# Editing a nanobody against a C-type lysozyme inhibitor domain

The target is a C-type lysozyme inhibitor domain-containing protein from Alteromonadales.

Target sequence: MKVYLALIAILLSLTACSDLKTSTAYQCDDESVKLNIINNSEAELIFNNKVHVLNHEKSASGNKYISEEVLFWGKGKEAMLIIAGKKRQCTKV

Starting nanobody, numbered sequentially along its chain: QLQLVESGGGLVQAGGSMRLSCAASRNIGYFTVGWHRQAPGKQRELVAKIFIDFTRYADSVKGRFTISRDNTKNTVYLQMNSLKVEDTAVYYCAARSESSKFAYWGQGTQVTVSS

The predicted pose of the binder on its target:
Amino acid sequence: MKVYLALIAILLSLTACSDLKTSTAYQCDDESVKLNIINNSEAELIFNNKVHVLNHEKSASGNKYISEEVLFWGKGKEAMLIIAGKKRQCTKV
Amino acid sequence: QLQLVESGGGLVQAGGSMRLSCAASRNIGYFTVGWHRQAPGKQRELVAKIFIDFTRYADSVKGRFTISRDNTKNTVYLQMNSLKVEDTAVYYCAARSESSKFAYWGQGTQVTVSS
Repeated sequence: MKVYLALIAILLSLTACSDLKTSTAYQCDDESVKLNIINNSEAELIFNNKVHVLNHEKSASGNKYISEEVLFWGKGKEAMLIIAGKKRQCTKV
Repeated sequence: QLQLVESGGGLVQAGGSMRLSCAASRNIGYFTVGWHRQAPGKQRELVAKIFIDFTRYADSVKGRFTISRDNTKNTVYLQMNSLKVEDTAVYYCAARSESSKFAYWGQGTQVTVSS
């Protein structure tokens, strides 16, 4: 009984870990930025101590994430961040 | 450090059309820009907003109003069709700051829809 409960708990932990996604740090001009990819359609951008939920949008080049106020568009080690009237050039840390 | 100036308001008959313009002092295309309106005795409400290729409309104006942007002129437009007396208000152009609040405001332009 206890052995089966331990195995079930391990299996549940492994399935919970299958939802883990990429977390990448960037330097955007003089700002530190983090992009957490949640799933195939969603990401979280952490910028200026705020979390912005972004949607993945199909693009011909790179990976485009956008919301009502933030565009984050990455390709390779480079990315572009547009928010509040400013375009920032970003590089993976 | 963003200045916004609205123009294009005036008097129009119900069922008519009007286009408002919001001229910006710099790079309007990098801002989330919203058209807001305030009728006498009512609270100010968001009518439409635009950021990059993202647009959203208040339910009361969907299908009648269109927000658009011309980056070569640093200008955001509000095309208003099938106007109703209830659309009478002062219309404001506003842009969001990094705090995600509309922090840069124009002085407003009056739209009056007569029956």

All structures and binding outcomes here are computed, not measured, with designs compared by a model's score for the interface.

## 1. Y30S/F31W/D53L/R56H

Y30S/F31W/D53L/R56H is far inferior to the starting sequence by the score and yields no reliable pose. In the parent sequence, binder Tyr30 lies against target Ile82 and Gly85 through Lys87, and Phe31 against target Ala84 and Gly85. Binder Asp53 and Arg56 form salt bridges with target Lys64 and Glu68, respectively. Losing aromatic packing and charge pairing together is probably costly.

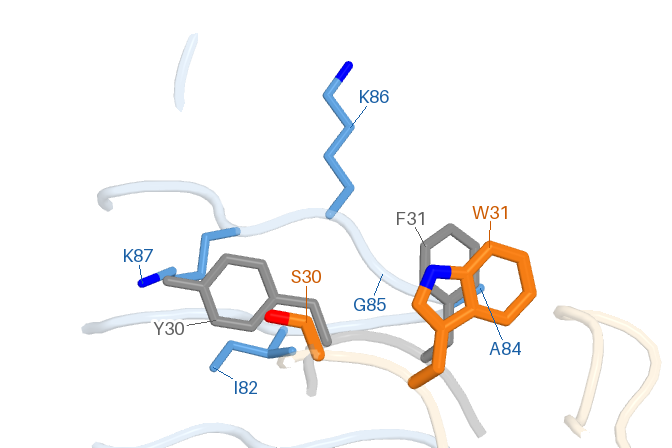
Y30S/F31W beside target Ile82, Ala84, Gly85 and Lys87, with old side chains gray, new ones orange and target residues blue. The close-ups each come from a single predicted structure, whose polar contacts are dashed; the text goes by what most predictions agree on, which may be fewer bonds.

## 2. K49H/F51I/R56V

The calculation strongly disfavors K49H/F51I/R56V and cannot place it confidently. Binder Lys49 and Arg56 ordinarily pair with target Glu68, while binder Phe51 covers target Ile66, Glu68 through Leu71, and Ile82. Largely neutral replacements would leave the glutamate without these partners, and isoleucine offers less surface than the ring.

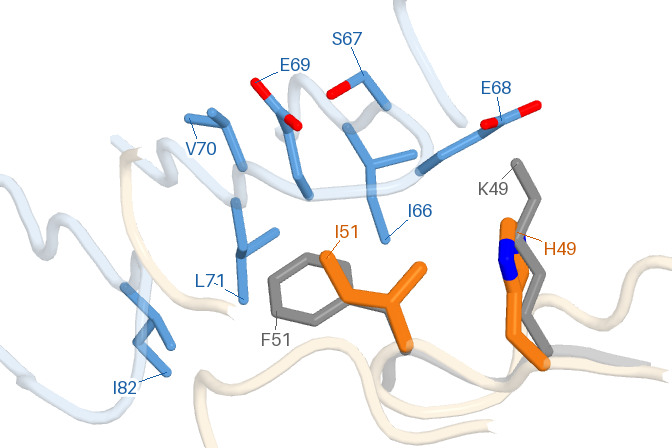
F51I/K49H laid onto the parent pose, near target Ile66, Glu68, Leu71 and Ile82.

## 3. F51Y/S99M/S100M

F51Y/S99M/S100M is much inferior by the score, with no dependable pose. Tyrosine brings a hydroxyl into the partly hydrophobic site of binder Phe51, and methionine removes the hydroxyl of Ser100, a residue that hydrogen-bonds to target Lys50 and Glu69. Either could matter, whereas binder Ser99 only grazes target Lys50.

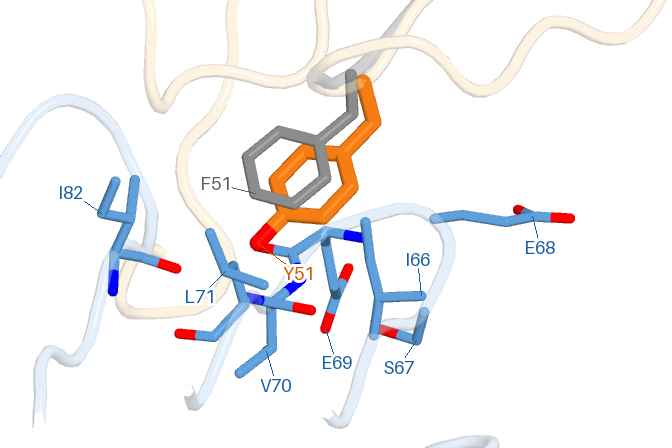
F51Y superimposed on the parent pose, with target Ile66 through Leu71 and Ile82.

## 4. I52Y/S97L/E98W

I52Y/S97L/E98W is heavily disfavored by the calculation, and its placement is uncertain. In the parent sequence, Ile52 sits against target Ile66, Leu71 and Ile82, Ser97 brushes target Ala84, and Glu98 pairs with target Arg88. The larger side chains may crowd the interface, and tryptophan cannot supply the salt bridge.

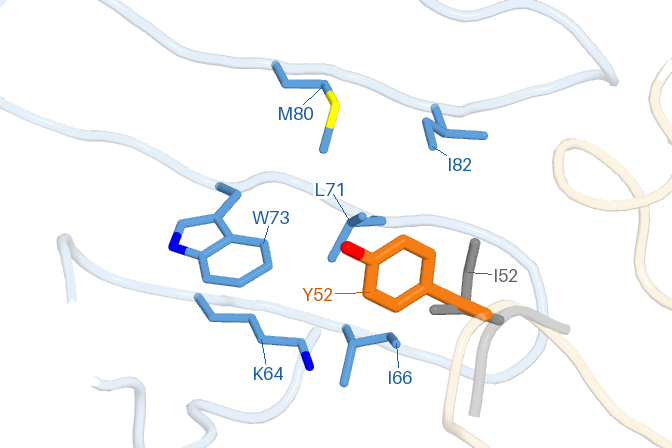
I52Y beside target Ile66, Leu71, Trp73 and Ile82.

## 5. R96H

By the score, R96H is about level with the parent sequence, which is retained. Binder Arg96 forms salt bridges with target Glu68 and Glu69, whereas histidine simply rests against Glu69. These bridges apparently add little, perhaps because binder Lys49 and Arg56 already pair with Glu68.

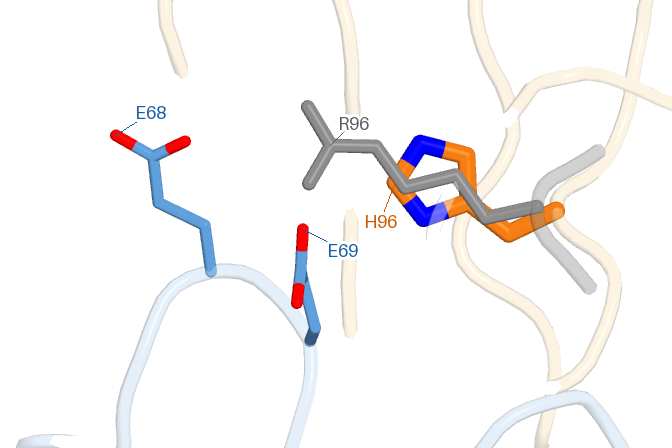
R96H next to target Glu68 and Glu69.

## 6. F31S/D53N/R96Y

The calculation disfavors F31S/D53N/R96Y. The new side chains make only glancing contacts, giving up packing at target Ala84 and Gly85 and salt bridges to target Lys64, Glu68 and Glu69. Binder Tyr30 also loses its backbone hydrogen bond to Gly85, and binder Glu98 its bridge to target Arg88. Added packing by binder Phe54 and Arg56 seems insufficient compensation.

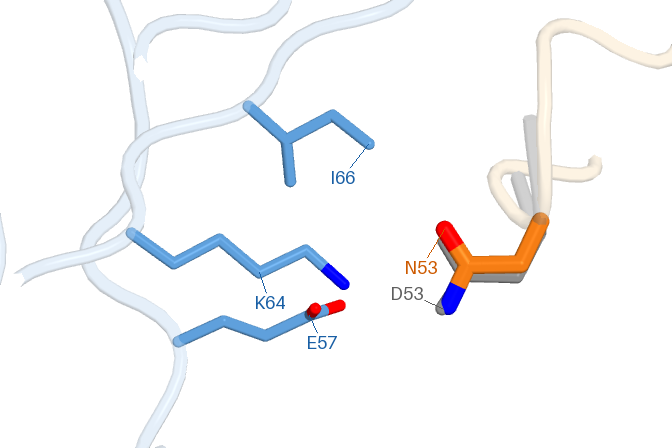
D53N with target Glu57, Lys64 and Ile66.

## 7. T32P

T32P is superior by the score and becomes the parent sequence. In CDR1, threonine's hydrogen bond to the backbone of target Glu68 gives way to proline packing against target Glu69 and Ala84. Binder Glu98 gains contact with target Ile83 and a backbone hydrogen bond to Ala84, although other contacts lapse, including the bridge from binder Arg96 to Glu68. Proline may help by combining compact packing with a stiffer backbone.

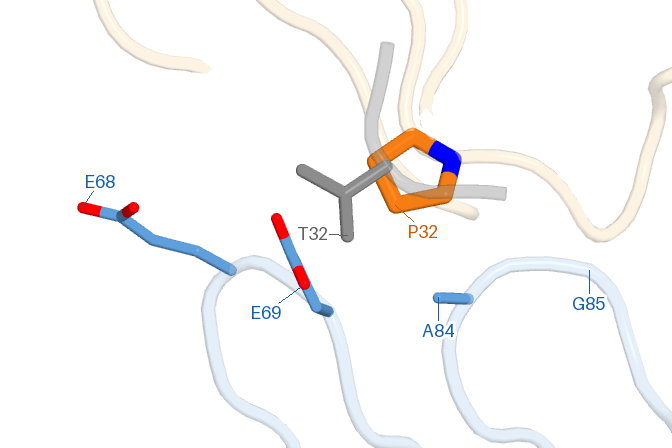
T32P among target Glu68, Glu69, Ala84 and Gly85.

## 8. F31P/D53G/R56N

Against the new parent sequence, F31P/D53G/R56N is far inferior by the score. No trustworthy pose emerges. The design removes the ring lying on target Gly85 and the charges paired with target Lys64 and Glu68, and consecutive prolines might also distort CDR1.

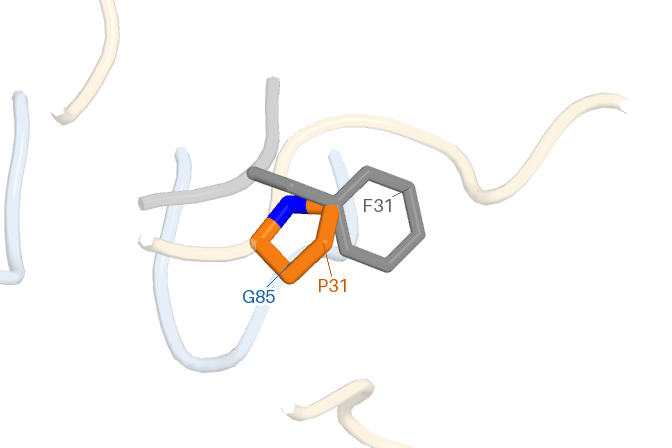
F31P beside target Gly85.

## 9. Y30E/D53H/R56D

Y30E/D53H/R56D is strongly disfavored by the calculation, which leaves its pose unresolved. Glutamate replaces the ring covering target Ile82, Gly85 and Lys87, and histidine removes the acidic partner of target Lys64. Binder Asp56 would face target Glu68, plausibly turning attraction into repulsion.

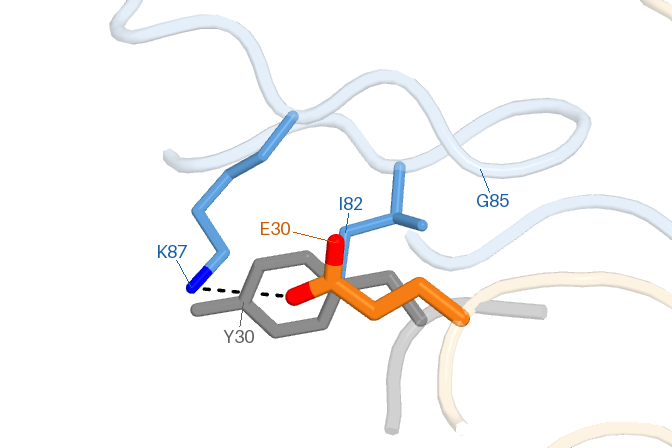
Y30E with target Ile82, Gly85 and Lys87.

## 10. R56K/R96H/E98P/F102W

The calculation favors R56K/R96H/E98P/F102W, and all four edits are carried forward. Binder Lys56 preserves the salt bridge to target Glu68. His96 touches target Glu69 without arginine's bridge, and binder Lys101 now pairs with that glutamate. Pro98 gives up the bonds to target Ala84 and Arg88, Trp102 has no persistent target contact, and binder Ile52 regains target Ile82. No edit can be credited individually, but the Arg88 bridge appears dispensable here.

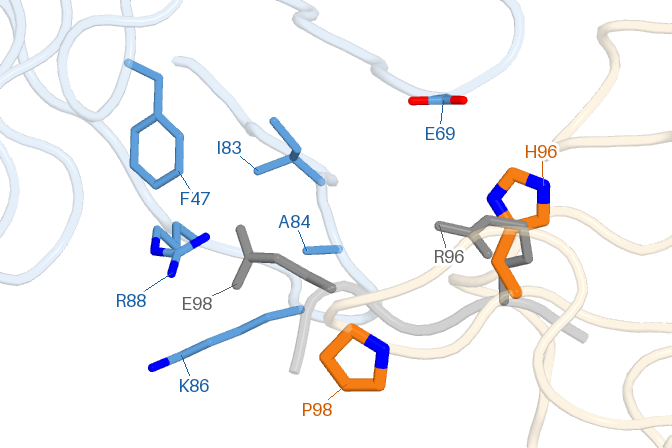
E98P/R96H near target Glu69, Ile83, Ala84 and Arg88.

## 11. K49R/F51Y/K101N

K49R/F51Y/K101N is greatly inferior by the score and cannot be positioned reliably. Asparagine removes the charge paired with target Glu69, while arginine keeps the charge facing target Glu68 but alters its geometry. F51Y recurs from design 3, which suggests, without isolating it, that the hydroxyl fits poorly.

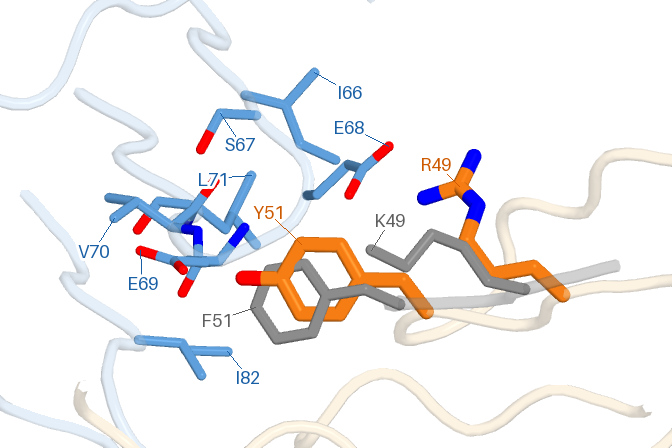
F51Y/K49R laid onto the parent pose, beside target Ile66 through Leu71 and Ile82.

## 12. I52M

I52M alone is strongly disfavored by the calculation. Methionine touches target Leu71 and Ile82 as isoleucine does, but neighboring binder Phe51 loses target Ile66. The contacts only partly explain so large an effect. A compact, branched side chain may fit best here, consistent with the result for tyrosine in design 4.

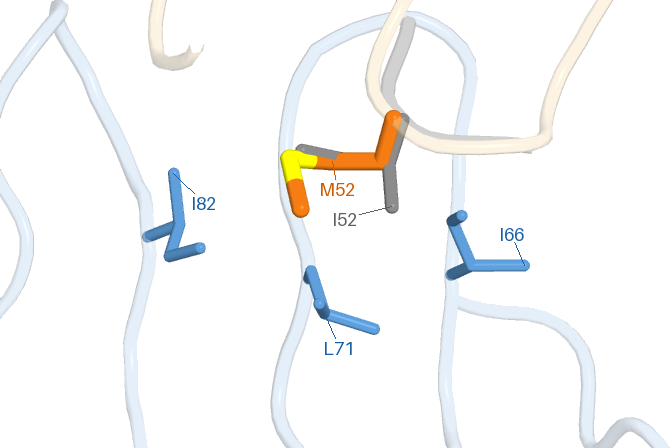
I52M against target Ile66, Leu71 and Ile82.

## 13. P98Y

By the score, P98Y is far inferior. Where proline merely skims target Ala84, tyrosine lies against target Phe47, Ile83 and Ala84, and further contacts appear elsewhere. However, binder Lys49 loses packing with target Glu68, and binder Phe54 with target Ile66 and Ser67. Accommodating the ring may shift CDR2 out of its preferred seat.

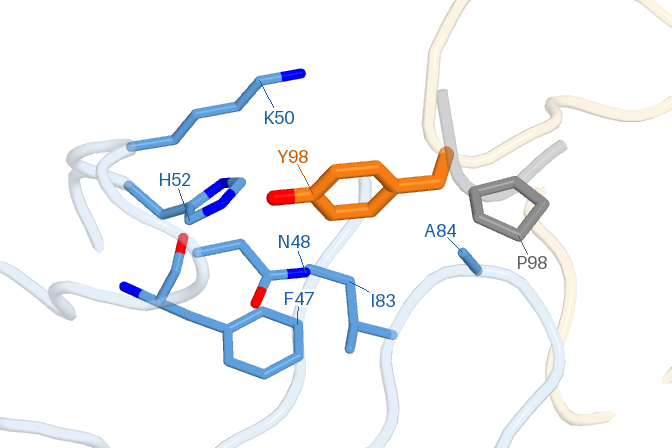
P98Y near target Phe47, Ile83 and Ala84, with the parent binder laid onto the new pose.

## 14. Y30H/F31E/F51W/D53N

The calculation heavily disfavors Y30H/F31E/F51W/D53N and finds no convincing pose. The CDR1 rings around target Gly85 become more polar residues, and target Lys64 loses its charged partner. Tryptophan may also be too large for the site of binder Phe51, though these effects cannot be separated.

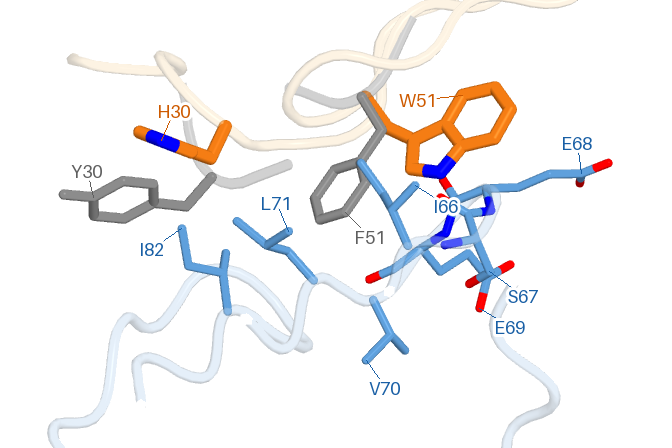
F51W/Y30H superimposed on the parent pose, with target Ile66, Glu68, Leu71 and Ile82.

## 15. P32L

P32L is much inferior to the parent sequence by the score. Proline packs against target Glu69, whereas the larger leucine only brushes Glu68 and Glu69. Contacts with target Ala84 increase, but binder Phe51 and Phe54 both lose target Ile66. Proline's advantage therefore seems to lie in shape or rigidity more than hydrophobicity.

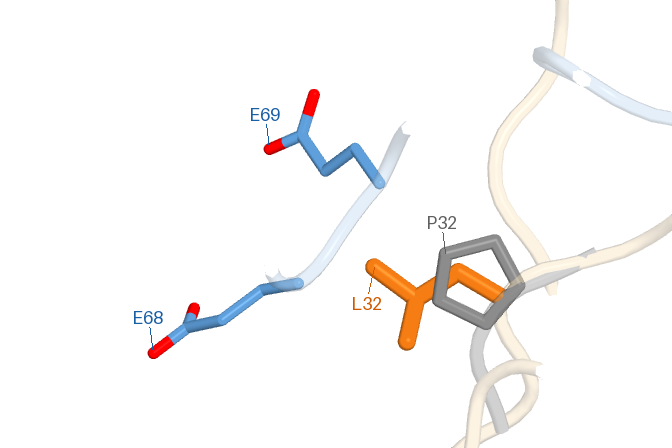
P32L next to target Glu68 and Glu69.

## 16. G29A/F31Q/S97D

G29A/F31Q/S97D is favored by the calculation and is kept. Binder Gln31 only grazes target Gly85, where phenylalanine packs, and binder positions 29 and 97 lack stable target contacts before and after. Target Glu69 gains a hydrogen bond from binder Ser100 and loses its bridge to Lys101. These contacts do not clearly explain the gain.

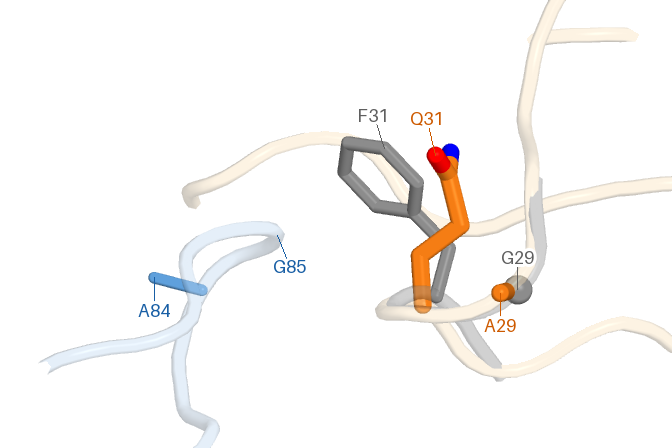
F31Q/G29A near target Ala84 and Gly85.

## What the predictions favor

Design 16 is the best overall, far superior to the start by the score, with a confidently predicted interface. It carries G29A/F31Q/T32P/R56K/R96H/S97D/E98P/F102W.

Final sequence: QLQLVESGGGLVQAGGSMRLSCAASRNIAYQPVGWHRQAPGKQRELVAKIFIDFTKYADSVKGRFTISRDNTKNTVYLQMNSLKVEDTAVYYCAAHDPSSKWAYWGQGTQVTVSS

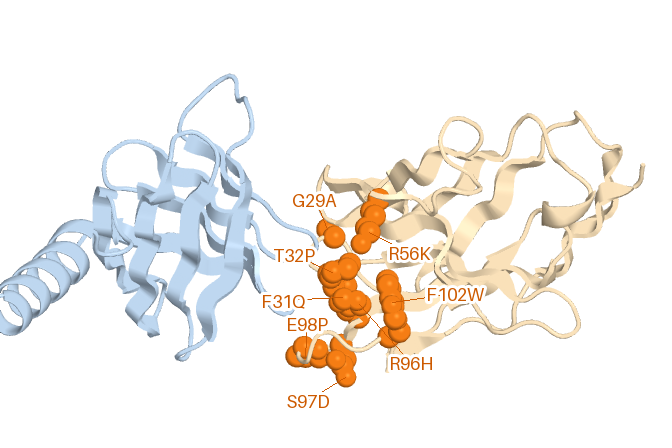
The final complex, with the target pale blue, the binder pale orange and side chains that differ from the start as orange spheres.

The predictions favor a closely fitted hydrophobic center in CDR2. Binder Phe51 and the branched Ile52 cover target Leu71 and Ile82, while Phe51 and Phe54 hold target Ile66 and the adjoining loop. Complementary charges surround this center: binder Lys49 and a lysine or arginine at 56 for target Glu68, and binder Asp53 for target Lys64. Binder Tyr30 adds aromatic packing and a backbone hydrogen bond at target Gly85, while binder Pro32 and the hydrogen-bonding Ser100 meet target Glu69. Single edits support the preferences for Pro32 and Ile52, and the others are inferred from contacts and combined edits.

The calculation disfavors methionine at binder position 52, leucine at 32 and tyrosine at 98. Each costs some CDR2 packing on target Ile66, even when new contacts form elsewhere. Designs that replace binder Tyr30 or Phe51, or remove the CDR2 charges, also fare poorly, whereas the ring of binder Phe31 and the salt bridges of Arg96 and Glu98 can be given up in a suitable context.